# Fitting a minibinder to a PAS domain

How does a small helical protein cover an oily surface without burying the polar groups beside it unpaired? That is the problem posed by this site on a PAS domain-containing protein from Alteromonadales, where aromatic and aliphatic side chains lie close to glutamates and exposed loop backbone.

Target sequence: MTASIPTKFFDMLPLPILVIESSEETLNHSTVYINPSFINIIGWSLDEIPDKEHWWKTAYPDPQYQKVVERLWEVSVESKDSNNDNFVLLTVNIMTKHHGVKRFKVYTELESALSNGYYVVAFEEVGDSNYLI

Starting minibinder, 74 residues: HKETFRQRIKSLNRDQAVEALTELFIELNRRHGDDGKGLRAYFETLSRDEAVNLAILLYQLTQNKEILDKYAPN

Predicted structure:
Amino acid sequence: MTASIPTKFFDMLPLPILVIESSEETLNHSTVYINPSFINIIGWSLDEIPDKEHWWKTAYPDPQYQKVVERLWEVSVESKDSNNDNFVLLTVNIMTKHHGVKRFKVYTELESALSNGYYVVAFEEVGDSNYLI
Amino acid sequence: HKETFRQRIKSLNRDQAVEALTELFIELNRRHGDDGKGLRAYFETLSRDEAVNLAILLYQLTQNKEILDKYAPN
């Protein structure tokens, strides 16, 4: 149950975190937890991004760019699923609520470390601790 | 081939998993300008399986092979 989501741990992390509930019934997975760093840095609340469709429209408001991100996702998933080491990593531009578009490395779990039915999406802003070579 | 990082971390006992988790947490916080202190007491309350699961998550987020090689060698 909710005991499988270590919210105290995520509350203390310095990077934005979403916890998503996966489903076999729909690909429009629900957002079930947003940590304080996500609200502070990216800004959108759970009510504003309750599922993947809302999150993607919010994060990528330009429809042409959203299509680019969808294709990057598809390619990245296909290249990793046989070896499965376990995040898909995309570097993308994300619309923040209060600070315009910013660039993030986005880590999406393919196989949950927490428990069945939940996976983590984590965000790392480019330029703070990265070497972009 | 070698064991995956997931297999390597899953083979740790509780004390080893807590140490790996702590070092990975410190590294993640250092990367973001924080010292990461203050959570070791929390990590010491975790079961082995909880510490292993969080260490796996943090390894994925940090990709710090030096910590993996030191605390969960092949």

All structures and binding outcomes here are computed, and none has been measured. Each trial makes one or two swaps in the parent, the best design so far, and is compared with it.

## Asparagine 53 to tyrosine

What does swapping asparagine 53 to tyrosine do to binding?

Prediction: Binding is about unchanged, and the parent stays. On the binder's fourth helix, asparagine rests against target Ala113. Tyrosine also reaches target Leu114, but the wider contact brings no clear benefit.

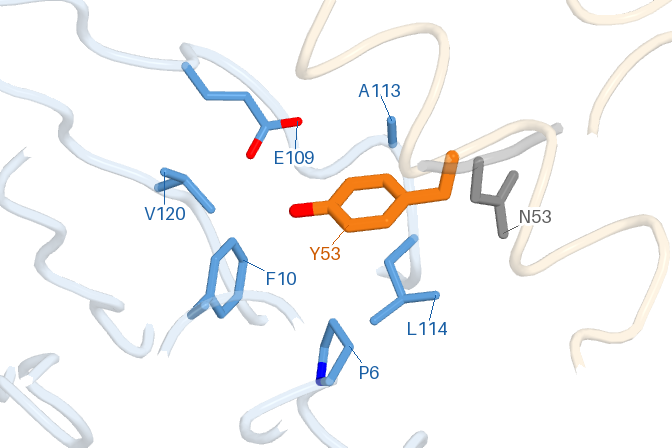
Asparagine 53 to tyrosine, with the old side chain gray, the new one orange and target residues, including Ala113 and Leu114, blue. Throughout, dashed lines are the polar contacts of just the one model drawn; some don't hold up in repeat predictions, and the text doesn't count them.

## Histidine 32 to leucine, leucine 61 to tyrosine

Does swapping histidine 32 to leucine and leucine 61 to tyrosine compromise recognition of the target?

Prediction: Yes, recognition is compromised, and both swaps are dropped. In the parent, His32 meets target Pro14 and Leu15, while Leu61 meets target Phe87 and Tyr107. The variant cannot be placed reliably on the target, so contacts cannot explain the loss.

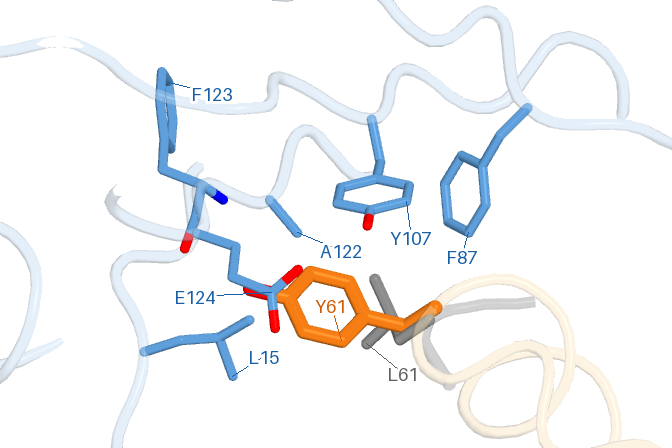
Leucine 61 to tyrosine, overlaid on the parent's pose near target Phe87, Tyr107 and Ala122.

## Glutamine 60 to isoleucine

After swapping glutamine 60 to isoleucine, does the binder attach better?

Prediction: Yes, it attaches far better and becomes the parent. Glutamine on the fourth helix touches target Asn86 and Phe87, whereas isoleucine touches only Phe87. Binder Gln63 also takes over from Leu61 against that ring. A compact hydrocarbon probably suits the aromatic surface better than an amide, which is costly to strip of water.

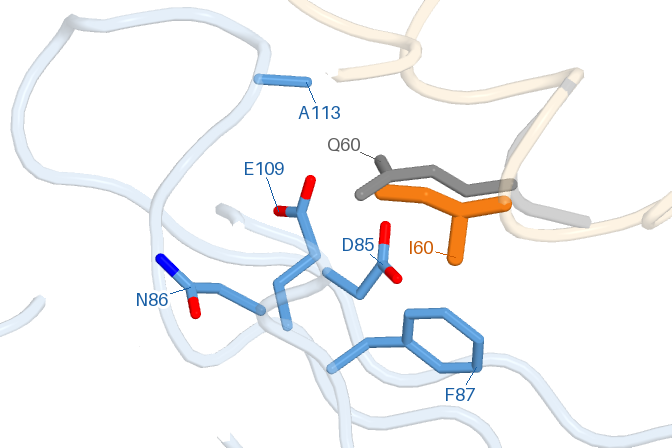
Glutamine 60 to isoleucine, beside target Asn86 and Phe87.

## Leucine 54 to phenylalanine

What is the binding outcome of leucine 54 to phenylalanine?

Prediction: Binding improves, and the swap is kept. Leucine on the fourth helix reaches only target Phe9, while phenylalanine also spans target Pro6 and Leu114. Binder Phe25 gains contact with target Met12. The broad ring seems to fill a nonpolar space that leucine leaves partly open.

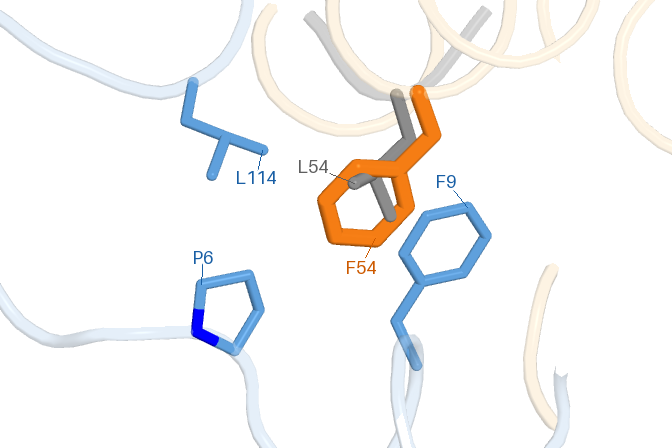
Leucine 54 to phenylalanine, among target Pro6, Phe9 and Leu114.

## Phenylalanine 54 to valine

Does phenylalanine 54 to valine compromise recognition?

Prediction: Yes, severely, so phenylalanine stays. Valine keeps target Phe9 but falls short of Pro6 and Leu114. Binder Arg6 also loses its hydrogen bonds to the backbone of target Asp85 and Asn86, suggesting that underfilling this space unsettles other parts of the interface.

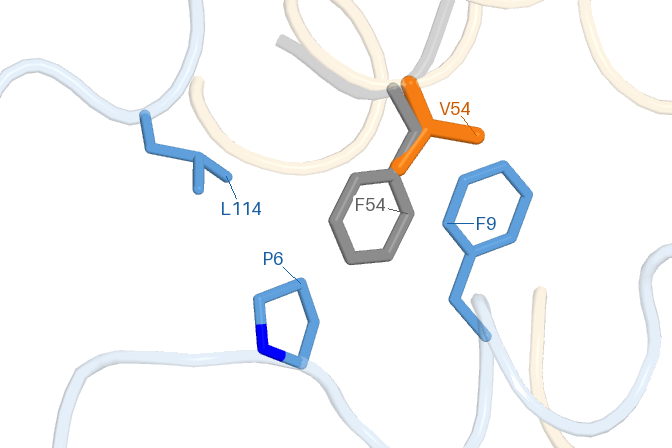
Phenylalanine 54 to valine, among target Pro6, Phe9 and Leu114.

## Arginine 6 to tyrosine, isoleucine 56 to leucine

After swapping arginine 6 to tyrosine and isoleucine 56 to leucine, does the binder attach better?

Prediction: No, it attaches less well, and the parent stays. On the first helix, tyrosine touches target Asn86 and Glu111 but lacks arginine's hydrogen bonds to the Asp85 and Asn86 backbone. Leucine, like isoleucine, meets target Ala113. The missing bonds are a plausible cause, though neither swap is tested alone.

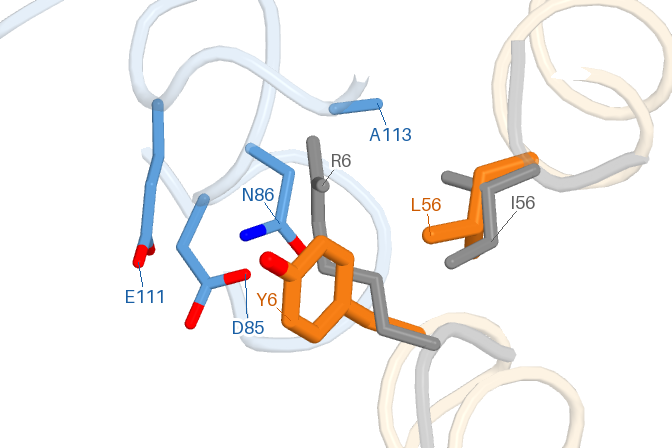
Arginine 6 to tyrosine and isoleucine 56 to leucine, with target Asp85, Asn86, Glu111 and Ala113.

## Threonine 4 to tyrosine, isoleucine 60 to tryptophan

How does binding respond to threonine 4 to tyrosine with isoleucine 60 to tryptophan?

Prediction: Binding is greatly impaired, and neither swap is kept. Binder position 4 has no lasting target contact in either form. Tryptophan extends beyond target Phe87 to Leu89 and Tyr107, while binder Arg6 loses its backbone hydrogen bonds. The bulky ring may displace the first helix, but the paired swaps leave this uncertain.

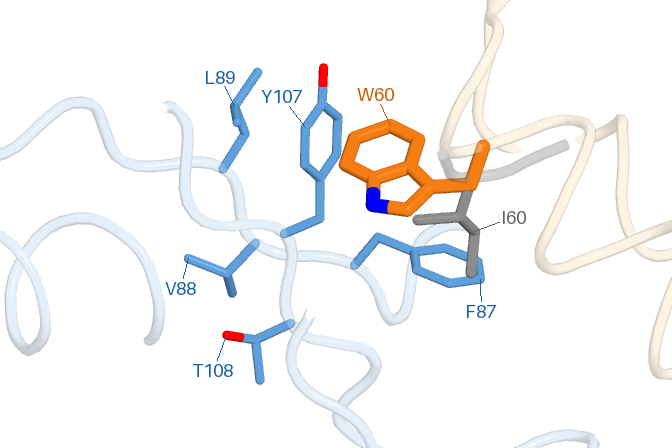
Isoleucine 60 to tryptophan, near target Phe87, Leu89 and Tyr107.

## Phenylalanine 43 to tyrosine

Does phenylalanine 43 to tyrosine compromise recognition?

Prediction: No, recognition is essentially unaffected, and the parent stays. Phenylalanine on the third helix lies against target Phe9, which tyrosine only grazes, and binder Phe25 loses target Met12. These particular contacts appear to matter little.

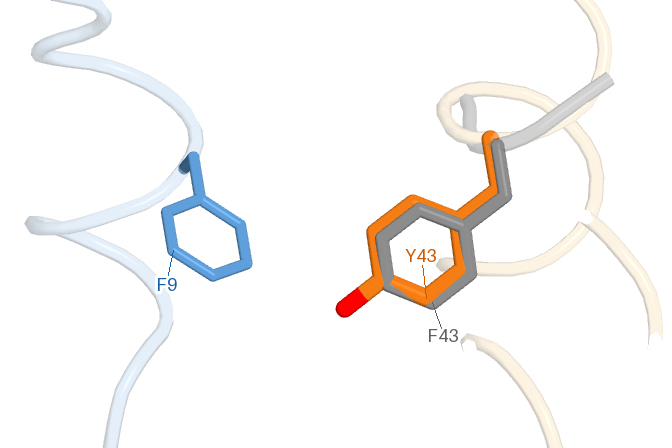
Phenylalanine 43 to tyrosine, beside target Phe9.

## Arginine 30 to tyrosine, leucine 58 to tyrosine

Does the binder attach better with arginine 30 to tyrosine and leucine 58 to tyrosine?

Prediction: No, it attaches far less well, and both are dropped. Binder position 30 gives up a faint contact with target Leu132, while position 58 keeps target Phe9 and Leu13. Binder His32 gains a hydrogen bond to target Glu124, but binder Leu61 leaves target Ala122. A larger, hydroxyl-bearing ring may fit poorly at 58, although its effect is not isolated.

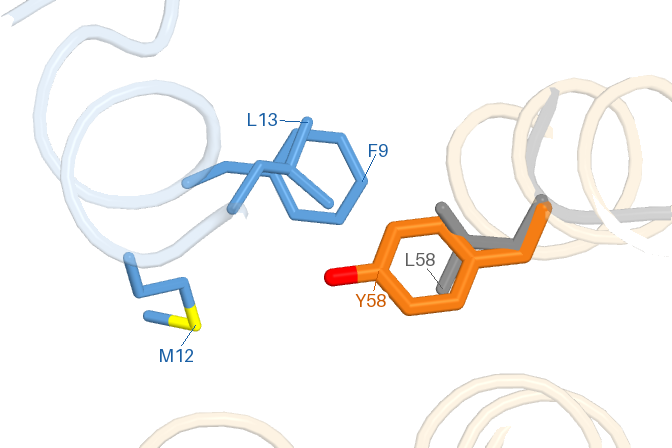
Leucine 58 to tyrosine, near target Phe9, Met12 and Leu13.

## Leucine 57 to phenylalanine

What does leucine 57 to phenylalanine do to binding?

Prediction: Binding is about unchanged, so leucine stays. From the fourth helix, the ring keeps target Phe10 and Val120 and adds Phe9, Ile17 and Leu114. Binder Arg6 gains a salt bridge to target Glu109, but binder Ile56 loses target Ala113. The gains and the loss may cancel.

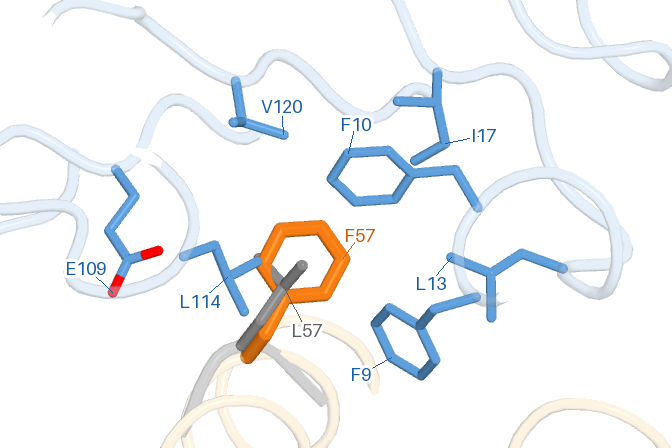
Leucine 57 to phenylalanine, among target Phe9, Phe10, Ile17, Leu114 and Val120.

## Tyrosine 42 to isoleucine

Does tyrosine 42 to isoleucine compromise recognition?

Prediction: Yes, recognition suffers, and tyrosine stays. On the third helix, tyrosine covers target Lys8, Phe9 and Met12, whereas isoleucine merely brushes Met12. The shorter, branched side chain probably cannot span this face of the target helix.

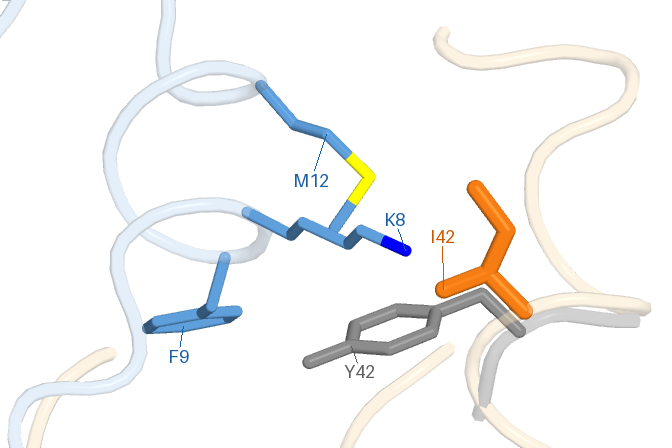
Tyrosine 42 to isoleucine, beside target Lys8, Phe9 and Met12.

## Asparagine 29 to valine

After swapping asparagine 29 to valine, does the binder attach better?

Prediction: No, it attaches less well, and the swap is dropped. Asparagine on the second helix sits against target Pro14, which valine hardly reaches. Binder Arg6 and Ile60 gain target Glu109, while binder Ile56 loses target Ala113. Greater hydrophobicity apparently does not make up for a looser fit.

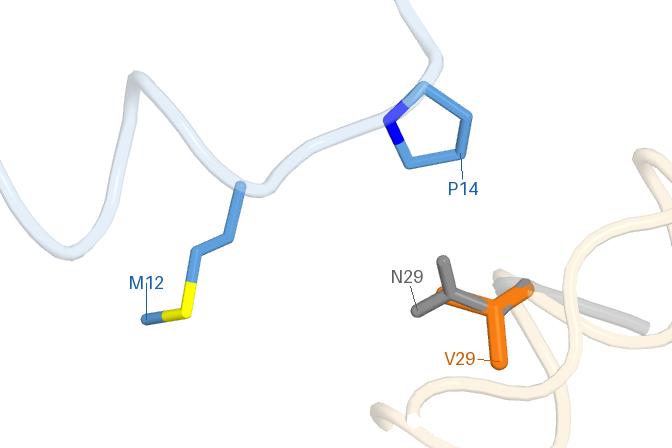
Asparagine 29 to valine, near target Met12 and Pro14.

## Isoleucine 56 to serine

What is the binding outcome of isoleucine 56 to serine?

Prediction: Binding is greatly impaired, so isoleucine stays. Small, polar serine fails to hold the fourth helix's contact here with target Ala113. Binder Phe54 also loses target Leu114, and binder Arg6 its bond to the target's Asn86 backbone. Nonpolar bulk here probably seats the helix against the target loop.

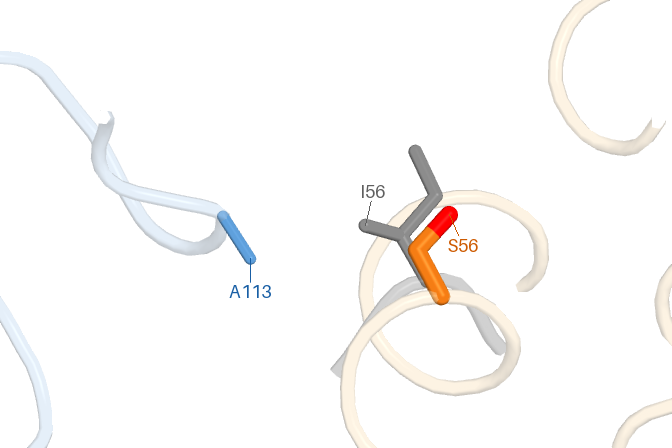
Isoleucine 56 to serine, beside target Ala113.

## Asparagine 53 to aspartate

Does asparagine 53 to aspartate compromise recognition?

Prediction: Yes, recognition is compromised, and the parent stays. In this parent, asparagine hydrogen-bonds to the backbone of target Ala113. Aspartate touches target Ala113 and Leu114 without that bond, and binder Arg6 loses its bond to target Asn86. A likely reason is that a carboxylate cannot donate a hydrogen bond and is costly to bury.

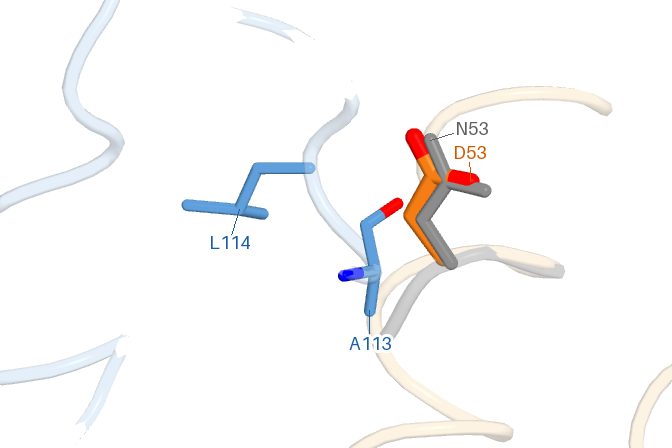
Asparagine 53 to aspartate, beside target Ala113 and Leu114.

## Phenylalanine 54 to isoleucine, leucine 61 to arginine

Does the binder attach better with phenylalanine 54 to isoleucine and leucine 61 to arginine?

Prediction: No, it attaches far less well, and neither is kept. The binder adopts a different pose. Position 54 leaves target Pro6, Phe9 and Leu114 to skim Leu72. Position 61 trades target Tyr107 and Ala122 for Val75 and a salt bridge with Glu78. Removing a ring while adding a charge may together spoil the original nonpolar fit.

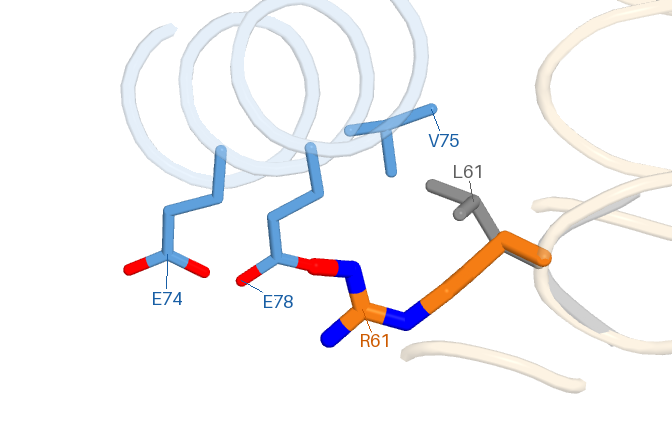
Leucine 61 to arginine near target Glu74, Val75 and Glu78, with the parent overlaid on the variant's pose.

## Phenylalanine 54 to histidine

How does binding respond to phenylalanine 54 to histidine?

Prediction: Binding is impaired, and phenylalanine stays. Histidine keeps target Pro6 and Phe9 but misses Leu114, and binder Arg6 loses its bond to the target's Asn86 backbone. The smaller, more polar ring seems only a partial substitute, though it costs less than valine.

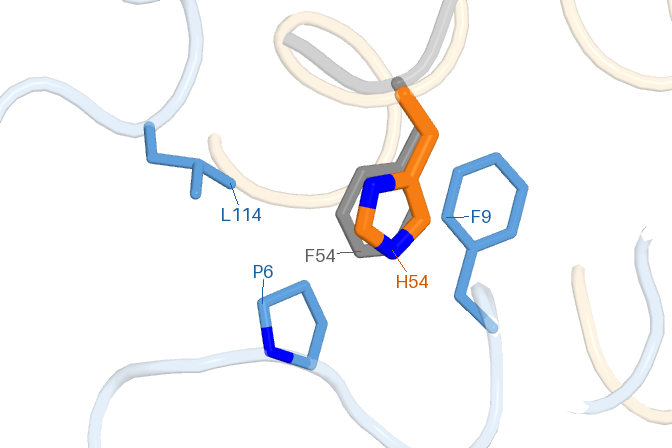
Phenylalanine 54 to histidine, among target Pro6, Phe9 and Leu114.

## Glutamate 3 to arginine, histidine 32 to methionine

Does swapping glutamate 3 to arginine and histidine 32 to methionine compromise recognition?

Prediction: No, recognition improves, and both swaps enter the parent. On the second helix, methionine keeps target Pro14 and Leu15 and adds Glu124, although binder Leu28 loses target Leu15. Position 3 has no stable target contact before or after. Flexible methionine may fit better, or arginine may complement the target's net negative charge, so neither earns sole credit.

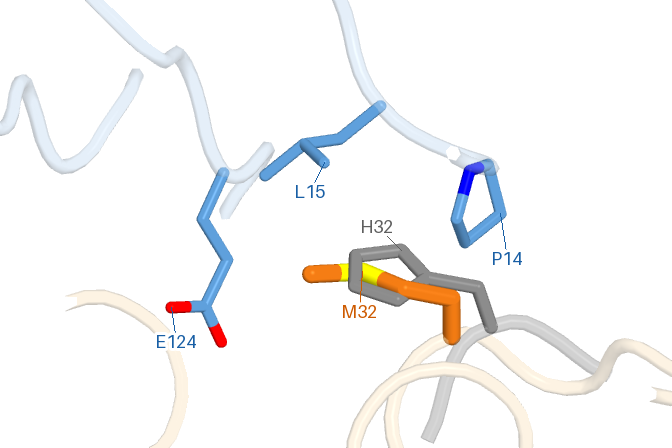
Histidine 32 to methionine, near target Pro14, Leu15 and Glu124.

## Phenylalanine 54 to histidine in the new parent

After swapping phenylalanine 54 to histidine in this parent, does the binder attach better?

Prediction: No, it attaches less well, and the swap is dropped. Histidine again holds target Pro6 and Phe9 without Leu114. Binder Arg6 loses its bond to the target's Asp85 backbone, and binder Phe25 loses target Met12. The repeat supports a preference for the larger, nonpolar ring.

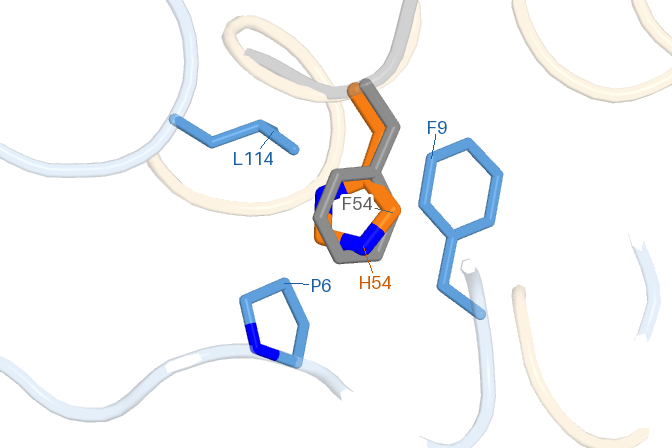
Phenylalanine 54 to histidine, with target Pro6, Phe9 and Leu114.

## Leucine 39 to glycine

What does leucine 39 to glycine do to binding?

Prediction: Binding improves, and the swap is kept. Leucine in this binder loop leans on target Met12, which glycine scarcely meets. Binder Arg6 gains packing and a hydrogen bond with target Asn86, while it and binder Phe5 let go of target Asp85. The local contacts do not explain the gain, though glycine may let the loop turn with less strain.

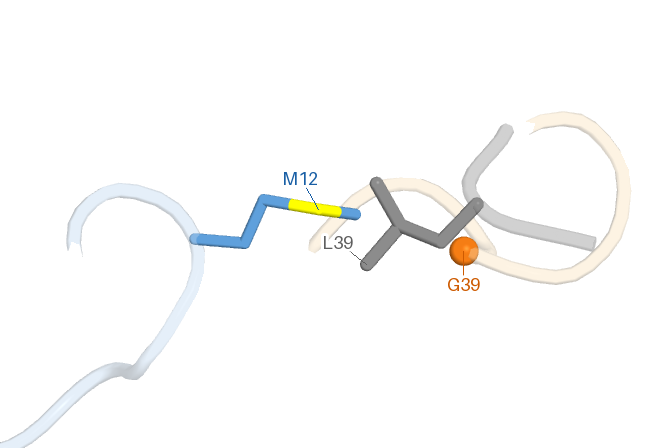
Leucine 39 to glycine, beside target Met12.

## Which design ranks best?

The best design carries glutamate 3 to arginine, histidine 32 to methionine, leucine 39 to glycine, leucine 54 to phenylalanine and glutamine 60 to isoleucine. It is predicted to bind far better than the start, with a confidently modelled interface.

Final sequence: HKRTFRQRIKSLNRDQAVEALTELFIELNRRMGDDGKGGRAYFETLSRDEAVNFAILLYILTQNKEILDKYAPN

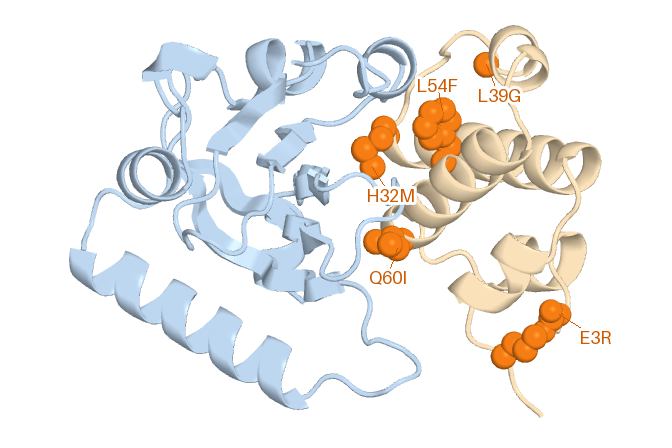
The final complex, with the target pale blue, the binder pale orange and side chains that differ from the start as orange spheres.

## What does this target want from a binder?

The predictions favor a closely fitted nonpolar face on the binder's fourth helix. Position 54 does best with phenylalanine, spanning target Pro6, Phe9 and Leu114. Isoleucine suits position 60, against target Phe87, and position 56, against target Ala113. Leucines at 57, 58 and 61 complete the face, with phenylalanine tolerated at 57.

Around this core, they favor binder Tyr42 along the target helix, Asn29 against target Pro14 and glycine at loop position 39. Hydrogen-bond donors serve the polar edge, with binder Arg6 reaching target Asn86 and Glu111, and binder Asn53 the target's Ala113 backbone, though tyrosine does about as well at 53. Binder Arg3 and Met32 are favored as a pair.

The predictions argue against smaller side chains at binder positions 42, 54 and 56, valine at 29 and negative charge at 53. Less certainly, because the swaps come in pairs, they disfavor tyrosine at 6, large rings at 58, 60 and 61, and arginine at 61. Touching more of the target is not enough, since a side chain's fit appears to count for more than its reach.